# Designing a nanobody against a bacterial HMA domain

An isoleucine on a β-strand stood at the centre of the binding site on the target, a bacterial HMA domain-containing protein, possibly represented here by just one domain. All structures and binding effects described here were computed, and none was measured.

Target sequence: MRTITAIISVEKLTANAIAPLTAALKQVPGVQSIDFSLERSVAVVEFDGGEAKVDDLLRAVQQAGYQVL

Starting nanobody (VHH): QVQLVESGGGMVQPGGSLRLSCAASGFTFSTYAMAWVRRAPGKGPEWVSTILGGGSVTYYADSVKGRFTISRDNAKNTLYLQMNSLKPEDTALYYCARMRPVGSVQDVESYDYWGQGTQVTVSS

A model of the two together, with the target as the first chain:
Amino acid sequence: MRTITAIISVEKLTANAIAPLTAALKQVPGVQSIDFSLERSVAVVEFDGGEAKVDDLLRAVQQAGYQVL
Amino acid sequence: QVQLVESGGGMVQPGGSLRLSCAASGFTFSTYAMAWVRRAPGKGPEWVSTILGGGSVTYYADSVKGRFTISRDNAKNTLYLQMNSLKPEDTALYYCARMRPVGSVQDVESYDYWGQGTQVTVSS
């Protein structure tokens, strides 16, 4: 098991997006932590690389209705 | 045009120190995560360290943790790597790299622009 750190740049990341993005990302198996930087419009996600891939996180963000840069 | 120019490499004895610099231009430096990646002779690229745009969040490969310190000066568009307690295994060409908007910090394919590299040689 190896913890991988993903950076996901999200267009127009505002405080209103934190709750829905958190809910969406938590549904991906293996997600361990989620942090946001509104200043840099990024989500920083730690996850188990044996359970998920960066593409799974990207898909969850997109399905929640947010554009990834 | 995006440009990354590394400097500060050289030859040092085991236990020595070097400080690498990377001058960045052609993009908004402060908004990108930046990394050092190295390529030892005969080997593929190895991720060394990453620093996020704000400068306070850093990541290190296990092989360099405690010995290397990544930092950045966003006012000068410059990335740094302080390398202490150098070992022969640290001998490599060290590249400054800019991270893509989406990627994994530890994956060298997550970095879209690379400099030419600066050589670090640790030898008796």
């Amino acid at each position: 098991m190896r913890t991988i750190t993903a950076i996901i740049s999200v267009e127009k990341l505002t405080a209103n997006a934190i709750a829905p993005l958190t809910a969406a990302l938590k549904q991906v198996p293996g997600v361990q932590s989620i942090d946001f930087s509104l200043e840099r419009s990024v989500a920083v996600v730690e996850f188990d690389g044996g359970e998920a891939k960066v593409d799974d996180l990207l898909r969850a963000v997109q399905q929640a209705g947010y554009q990834v840069l | 045009q995006v440009q990354l120019v590394e400097s500060g490499g050289g030859m040092v004895q085991p236990g020595g120190s070097l400080r690498l610099s990377c001058a960045a231009s052609g993009f908004t430096f402060s908004t990108y995560a930046m990394a050092w990646v190295r390529r030892a002779p005969g080997k593929g690229p190895e991720w060394v360290s990453t620093i996020l745009g704000g400068g306070s969040v850093t990541y290190y490969a296990d092989s360099v943790k405690g010995r290397f310190t990544i930092s950045r000066d966003n006012a000068k568009n410059t990335l740094y790597l302080q390398m202490n307690s150098l070992k022969p295994e640290d001998t490599a060409l060290y590249y400054c790299a800019r991270m893509r908007p989406v990627g994994s910090v530890q994956d060298v394919e997550s970095y879209d622009y690379w400099g030419q590299g600066t050589q670090v040689t640790v030898s008796s």

Numbering is sequential along each chain, with no antibody scheme, and all mutations were in the binder. Initially, binder L52, M99 and V105 surrounded that isoleucine, target I7. In CDR3, P101, G103 and V105 formed backbone hydrogen bonds with target S9, I7 and T5, respectively.

## Step 1. Positions 59 and 103

Y to N at position 59 and G to V at position 103 came out far behind the start in the prediction. Binder Y59 had rested against target T5, and G103 had paired with target I7. The variant could not be placed reliably, and neither mutation could be blamed alone.

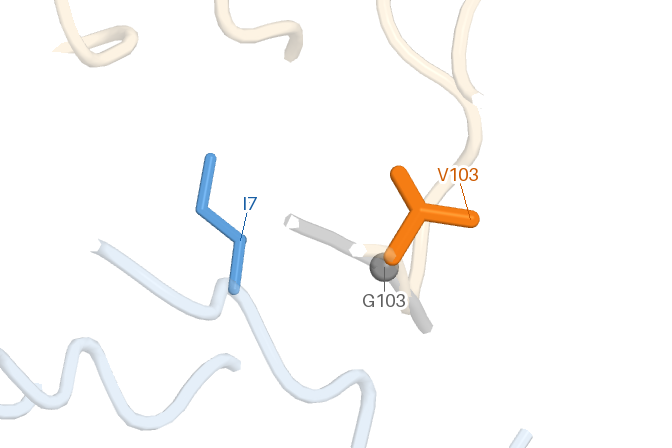
G to V at position 103 beside target I7, with the old side chain gray, the new one orange and target residues blue. Dashes in these pictures mark polar contacts in a single prediction; the text follows the consensus of the predictions, so the two can differ.

## Step 2. Positions 99, 101 and 107

M to L at position 99, P to H at position 101 and D to E at position 107 improved the modelled interface, and all were carried forward. L99 still lay against target I7, while E107 only grazed target R2 and I4. H101 kept proline's contacts and added packing and a side-chain hydrogen bond to target S9. Binder Q106 also gained a hydrogen bond to target T5. These bonds plausibly helped, though no mutation was isolated.

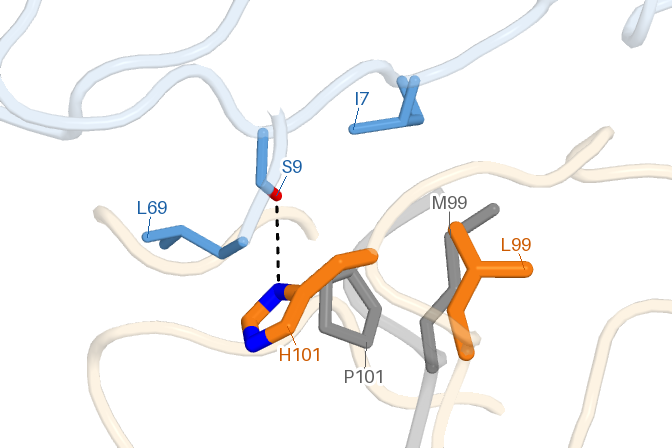
P to H at position 101 and M to L at position 99, with target I7, S9 and L69.

## Step 3. Positions 101 and 106

With H to A at position 101 and Q to S at position 106, the nanobody was far less likely to bind, by the model, than the best design so far. No dependable pose emerged. The shorter side chains may have been unable to maintain the hydrogen bonds to target S9 and T5.

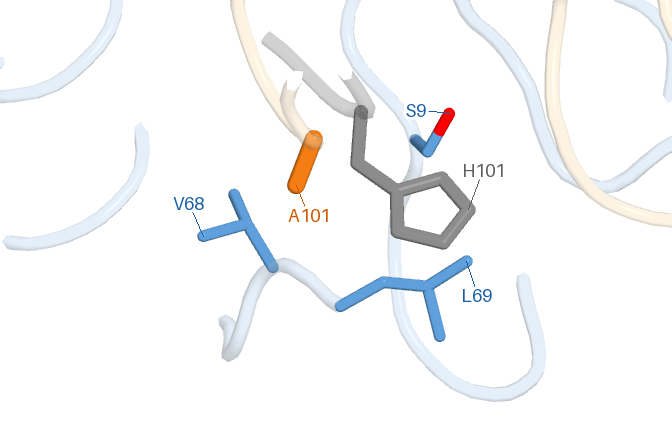
H to A at position 101, with target S9, V68 and L69.

## Step 4. Positions 101 and 105

H to P at position 101 and V to I at position 105 were predicted to weaken binding. I105 reproduced valine's contacts with target T5 and I7. Proline retained the backbone bonds but lacked histidine's side-chain bond to target S9 and its packing against S9 and L69, making it the likelier cause.

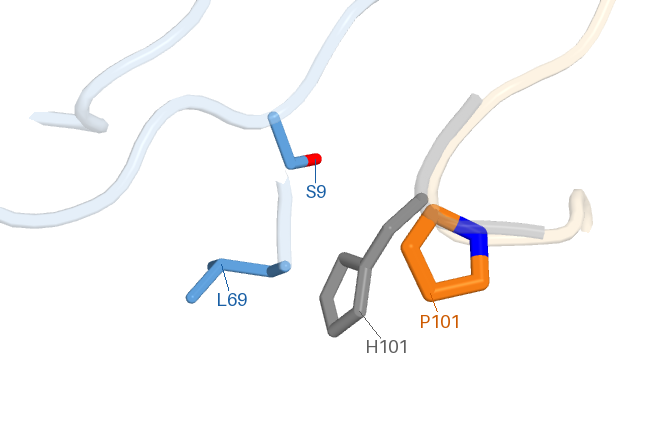
H to P at position 101, with target S9 and L69.

## Step 5. Positions 52, 104 and 107

The combination of L to I at position 52, S to F at position 104 and E to D at position 107 was far inferior by the score. Its placement was uncertain. S104 had lightly touched target I4, T5, A6, F47 and V54, so a phenyl ring may have lacked room, although reshaping binder L52 beside target I7 could also have mattered.

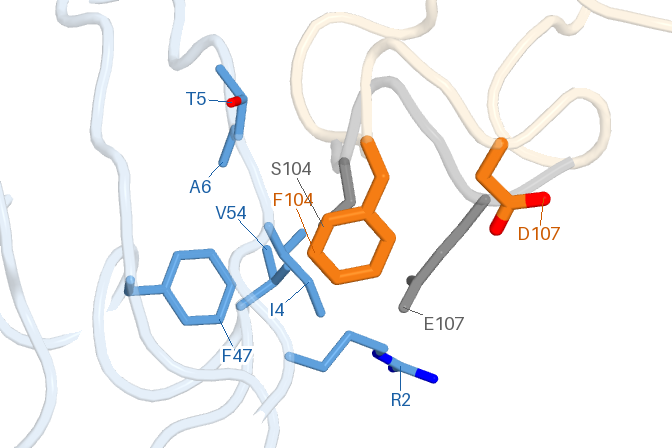
S to F at position 104 and E to D at position 107, with target R2, I4, T5, A6, F47 and V54.

## Step 6. Position 103

G to V at position 103, this time alone, was predicted to weaken binding greatly. Glycine had paired with the backbone of target I7, whereas valine left no trustworthy pose. A branched side chain probably fitted poorly where the two backbones met.

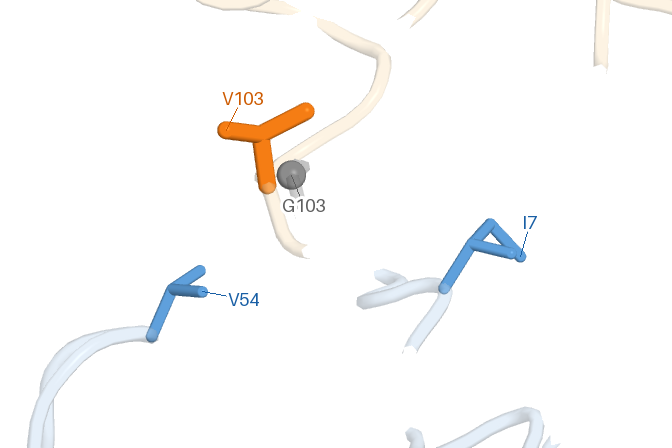
G to V at position 103, overlaid on the earlier pose, with target I7 and V54.

## Step 7. Positions 103 and 105

G to T at position 103 with V to Y at position 105 fell far behind in the prediction. Both original residues had bonded to the target strand, and the model found no convincing arrangement without them. Threonine branches like valine and may have met the same difficulty, while tyrosine added bulk.

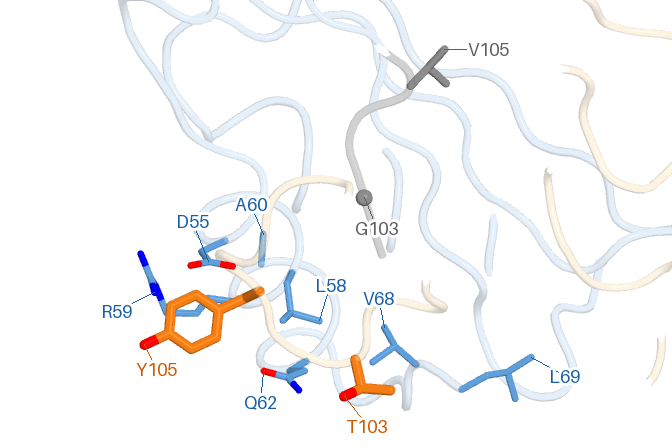
V to Y at position 105 and G to T at position 103, overlaid on the earlier pose, with target residues including D55, L58 and V68.

## Step 8. Position 104

S to A at position 104 came out ahead in the prediction and was kept. Alanine brushed target I4, T5, A6 and V54 much as serine had, so new contacts did not explain the gain. These largely nonpolar surroundings may have suited a side chain without a hydroxyl.

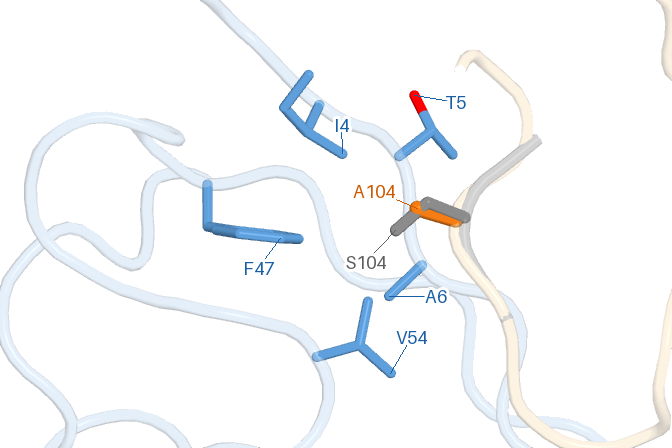
S to A at position 104, with target I4, T5, A6, F47 and V54.

## Step 9. Positions 103 and 106

After G to F at position 103 and Q to S at position 106, the modelled interface deteriorated sharply. F103 kept the backbone bond and leaned on target I7, but binder L99 lost its packing there, and S106 gave up glutamine's hold on target I4 and T5. A new hydrogen bond from binder S56 to target R40 and a salt bridge from binder R100 to target D55 did not compensate.

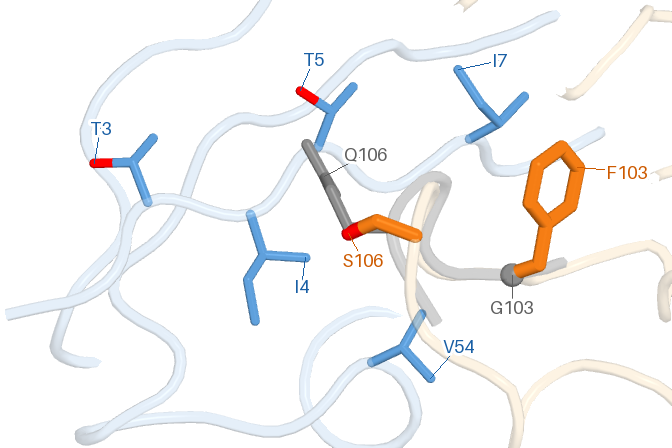
G to F at position 103 and Q to S at position 106, with target T3, I4, T5, I7 and V54.

## Step 10. Positions 103 and 105

G to I at position 103 and V to Y at position 105 made binding far less likely, by the model. No reliable complex was found. As in step 7, larger residues probably disturbed the pairing with target I7 and T5.

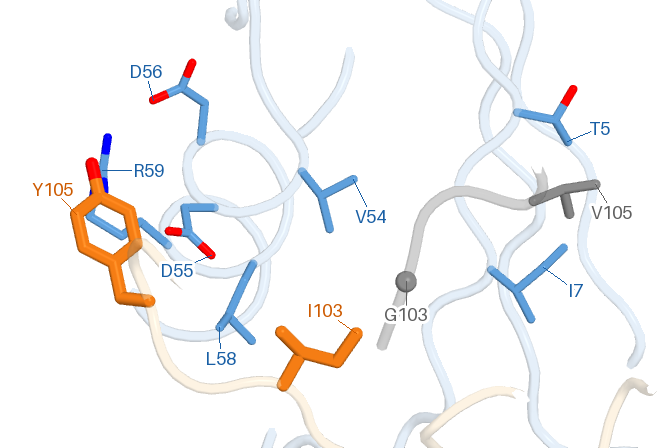
G to I at position 103 and V to Y at position 105, overlaid on the earlier pose, with target residues including T5, I7 and V54.

## Step 11. Position 99

L to I at position 99 proved far inferior by the score. Isoleucine scarcely reached target I7. Binder L52 also lost its packing on I7, binder Y59 shifted from target T5 to V44, and binder V102 left target L58. Moving the branch closer to the backbone apparently unsettled the wider interface.

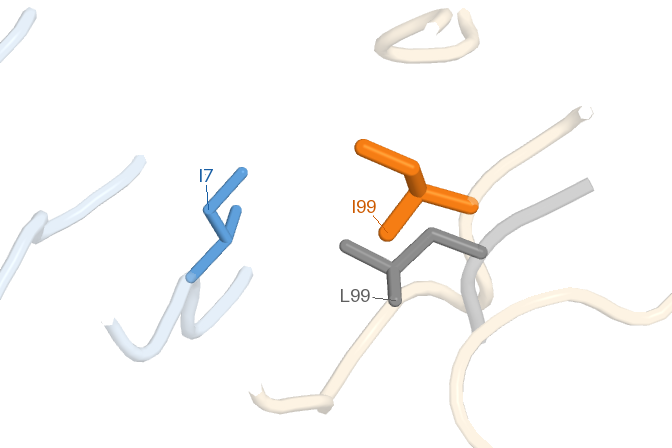
L to I at position 99, with target I7.

## Step 12. Positions 99 and 102

L to D at position 99 and V to P at position 102 were predicted to weaken binding severely, and the pose was left in doubt. Aspartate put a charge where leucine had covered target I7. Proline, replacing a valine nestled against target I8, L58 and V68, may also have distorted the loop.

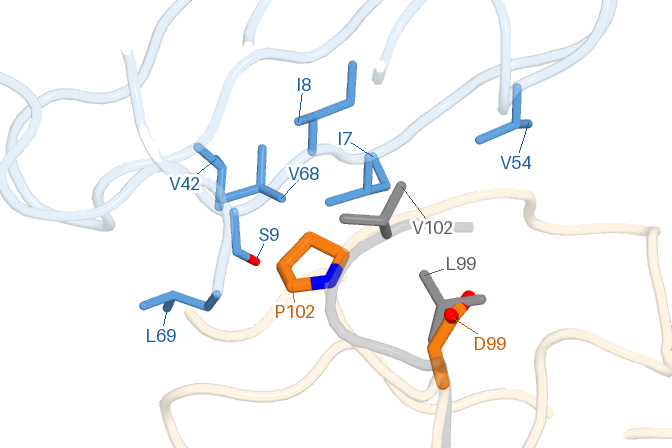
V to P at position 102 and L to D at position 99, overlaid on the earlier pose, with target residues including I7, I8 and V68.

## Step 13. Positions 53 and 102

G to M at position 53 with V to A at position 102 was superior by the score and became the best design so far. Glycine had only skimmed target R40, whereas methionine settled against target V42. A102 still met target L58 but no longer I8 or V68, and binder H101 lost a hydrogen bond from its backbone to target S9. The added packing may have outweighed these losses, but neither mutation was tested alone.

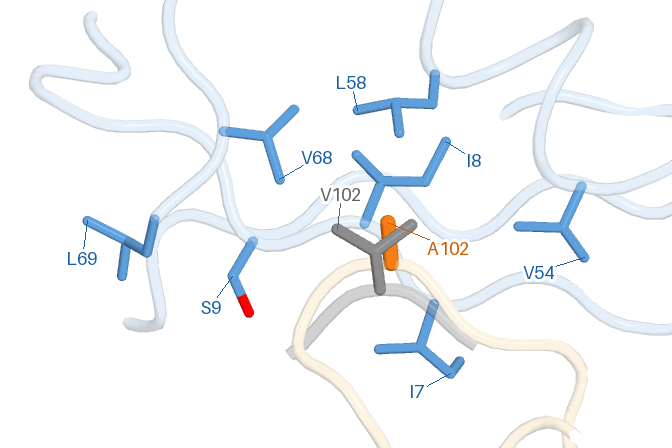
V to A at position 102, with target residues including I8, L58 and V68.

## Step 14. Position 101

H to A at position 101 came out behind in the prediction. Alanine preserved the backbone pairing with target S9 and the contact with target L69, but no longer packed against S9. As with proline, the missing imidazole ring probably accounted for the loss.

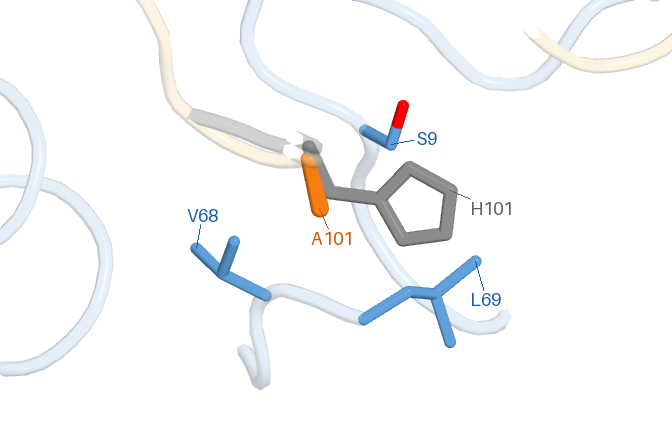
H to A at position 101, with target S9, V68 and L69.

## Step 15. Position 100

R to G at position 100 left the design far less likely to bind, by the model. The contacts did not explain this: arginine had only grazed target I7 and D55, and binder M53 and H101 even gained contacts with target R40 and S9. Glycine may have loosened the loop or removed a useful attraction to D55.

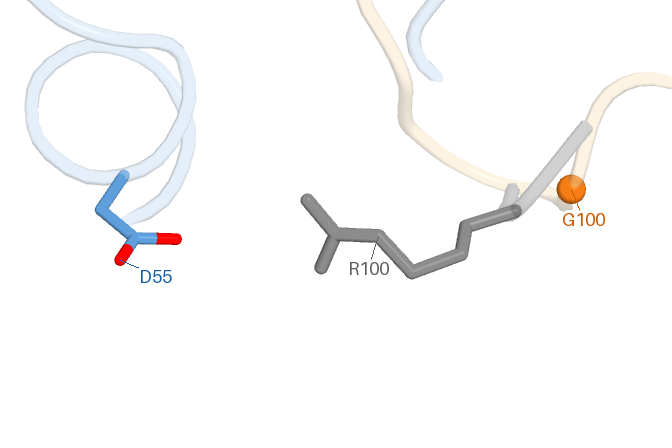
R to G at position 100, with target D55.

## Step 16. Position 106

With Q to S at position 106 alone, the modelled interface deteriorated. Glutamine had lain against target I4 and hydrogen-bonded to both the backbone and side chain of target T5. Serine made no lasting contact, presumably because it was too short.

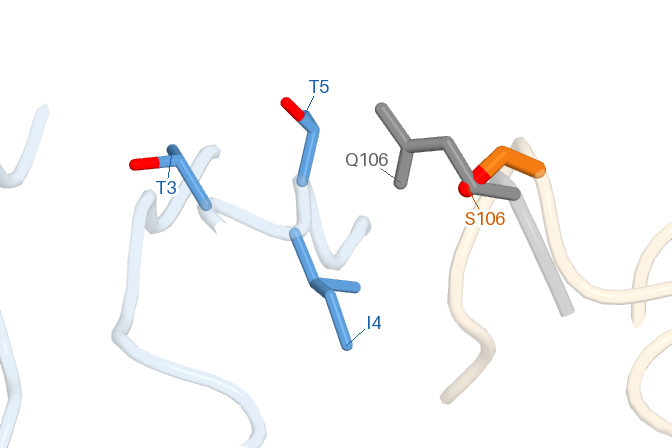
Q to S at position 106, with target T3, I4 and T5.

## What this target wants from a binder

The best design overall came from step 13 and was far ahead of the start in the prediction, with a confidently modelled interface. It carried M53, L99, H101, A102, A104 and E107 as its changes.

Final sequence: QVQLVESGGGMVQPGGSLRLSCAASGFTFSTYAMAWVRRAPGKGPEWVSTILMGGSVTYYADSVKGRFTISRDNAKNTLYLQMNSLKPEDTALYYCARLRHAGAVQEVESYDYWGQGTQVTVSS

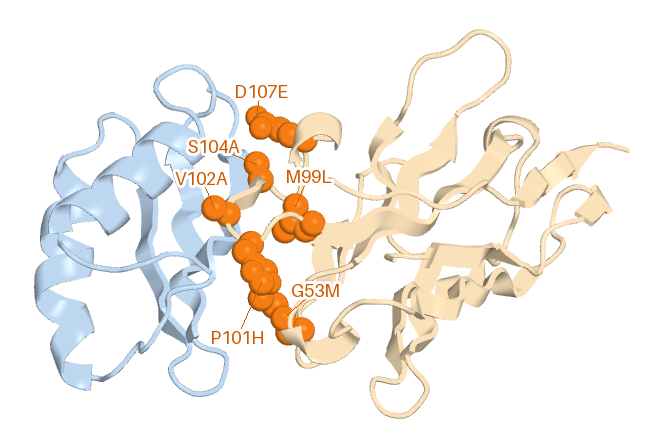
The final complex, with the target pale blue, the binder pale orange and side chains that differ from the start as orange spheres.

The predictions favored a CDR3 whose backbone at positions 101, 103 and 105 paired with target S9, I7 and T5. Along that stretch they preferred histidine at 101, glycine at 103, a small nonpolar alanine at 104 and the hydrogen-bonding reach of glutamine at 106. Hydrophobic side chains completed the modelled interface: binder L52, L99 and V105 around target I7, binder Y59 on target T5, binder M53 on target V42 and binder A102 on target L58.

The predictions argued against valine at 103, isoleucine at 99, glycine at 100 and shorter side chains at 101 or 106. Other replacements at 103, aromatic residues at 104 or 105, aspartate at 99 and proline at 102 also fared poorly, but were tried only alongside other mutations.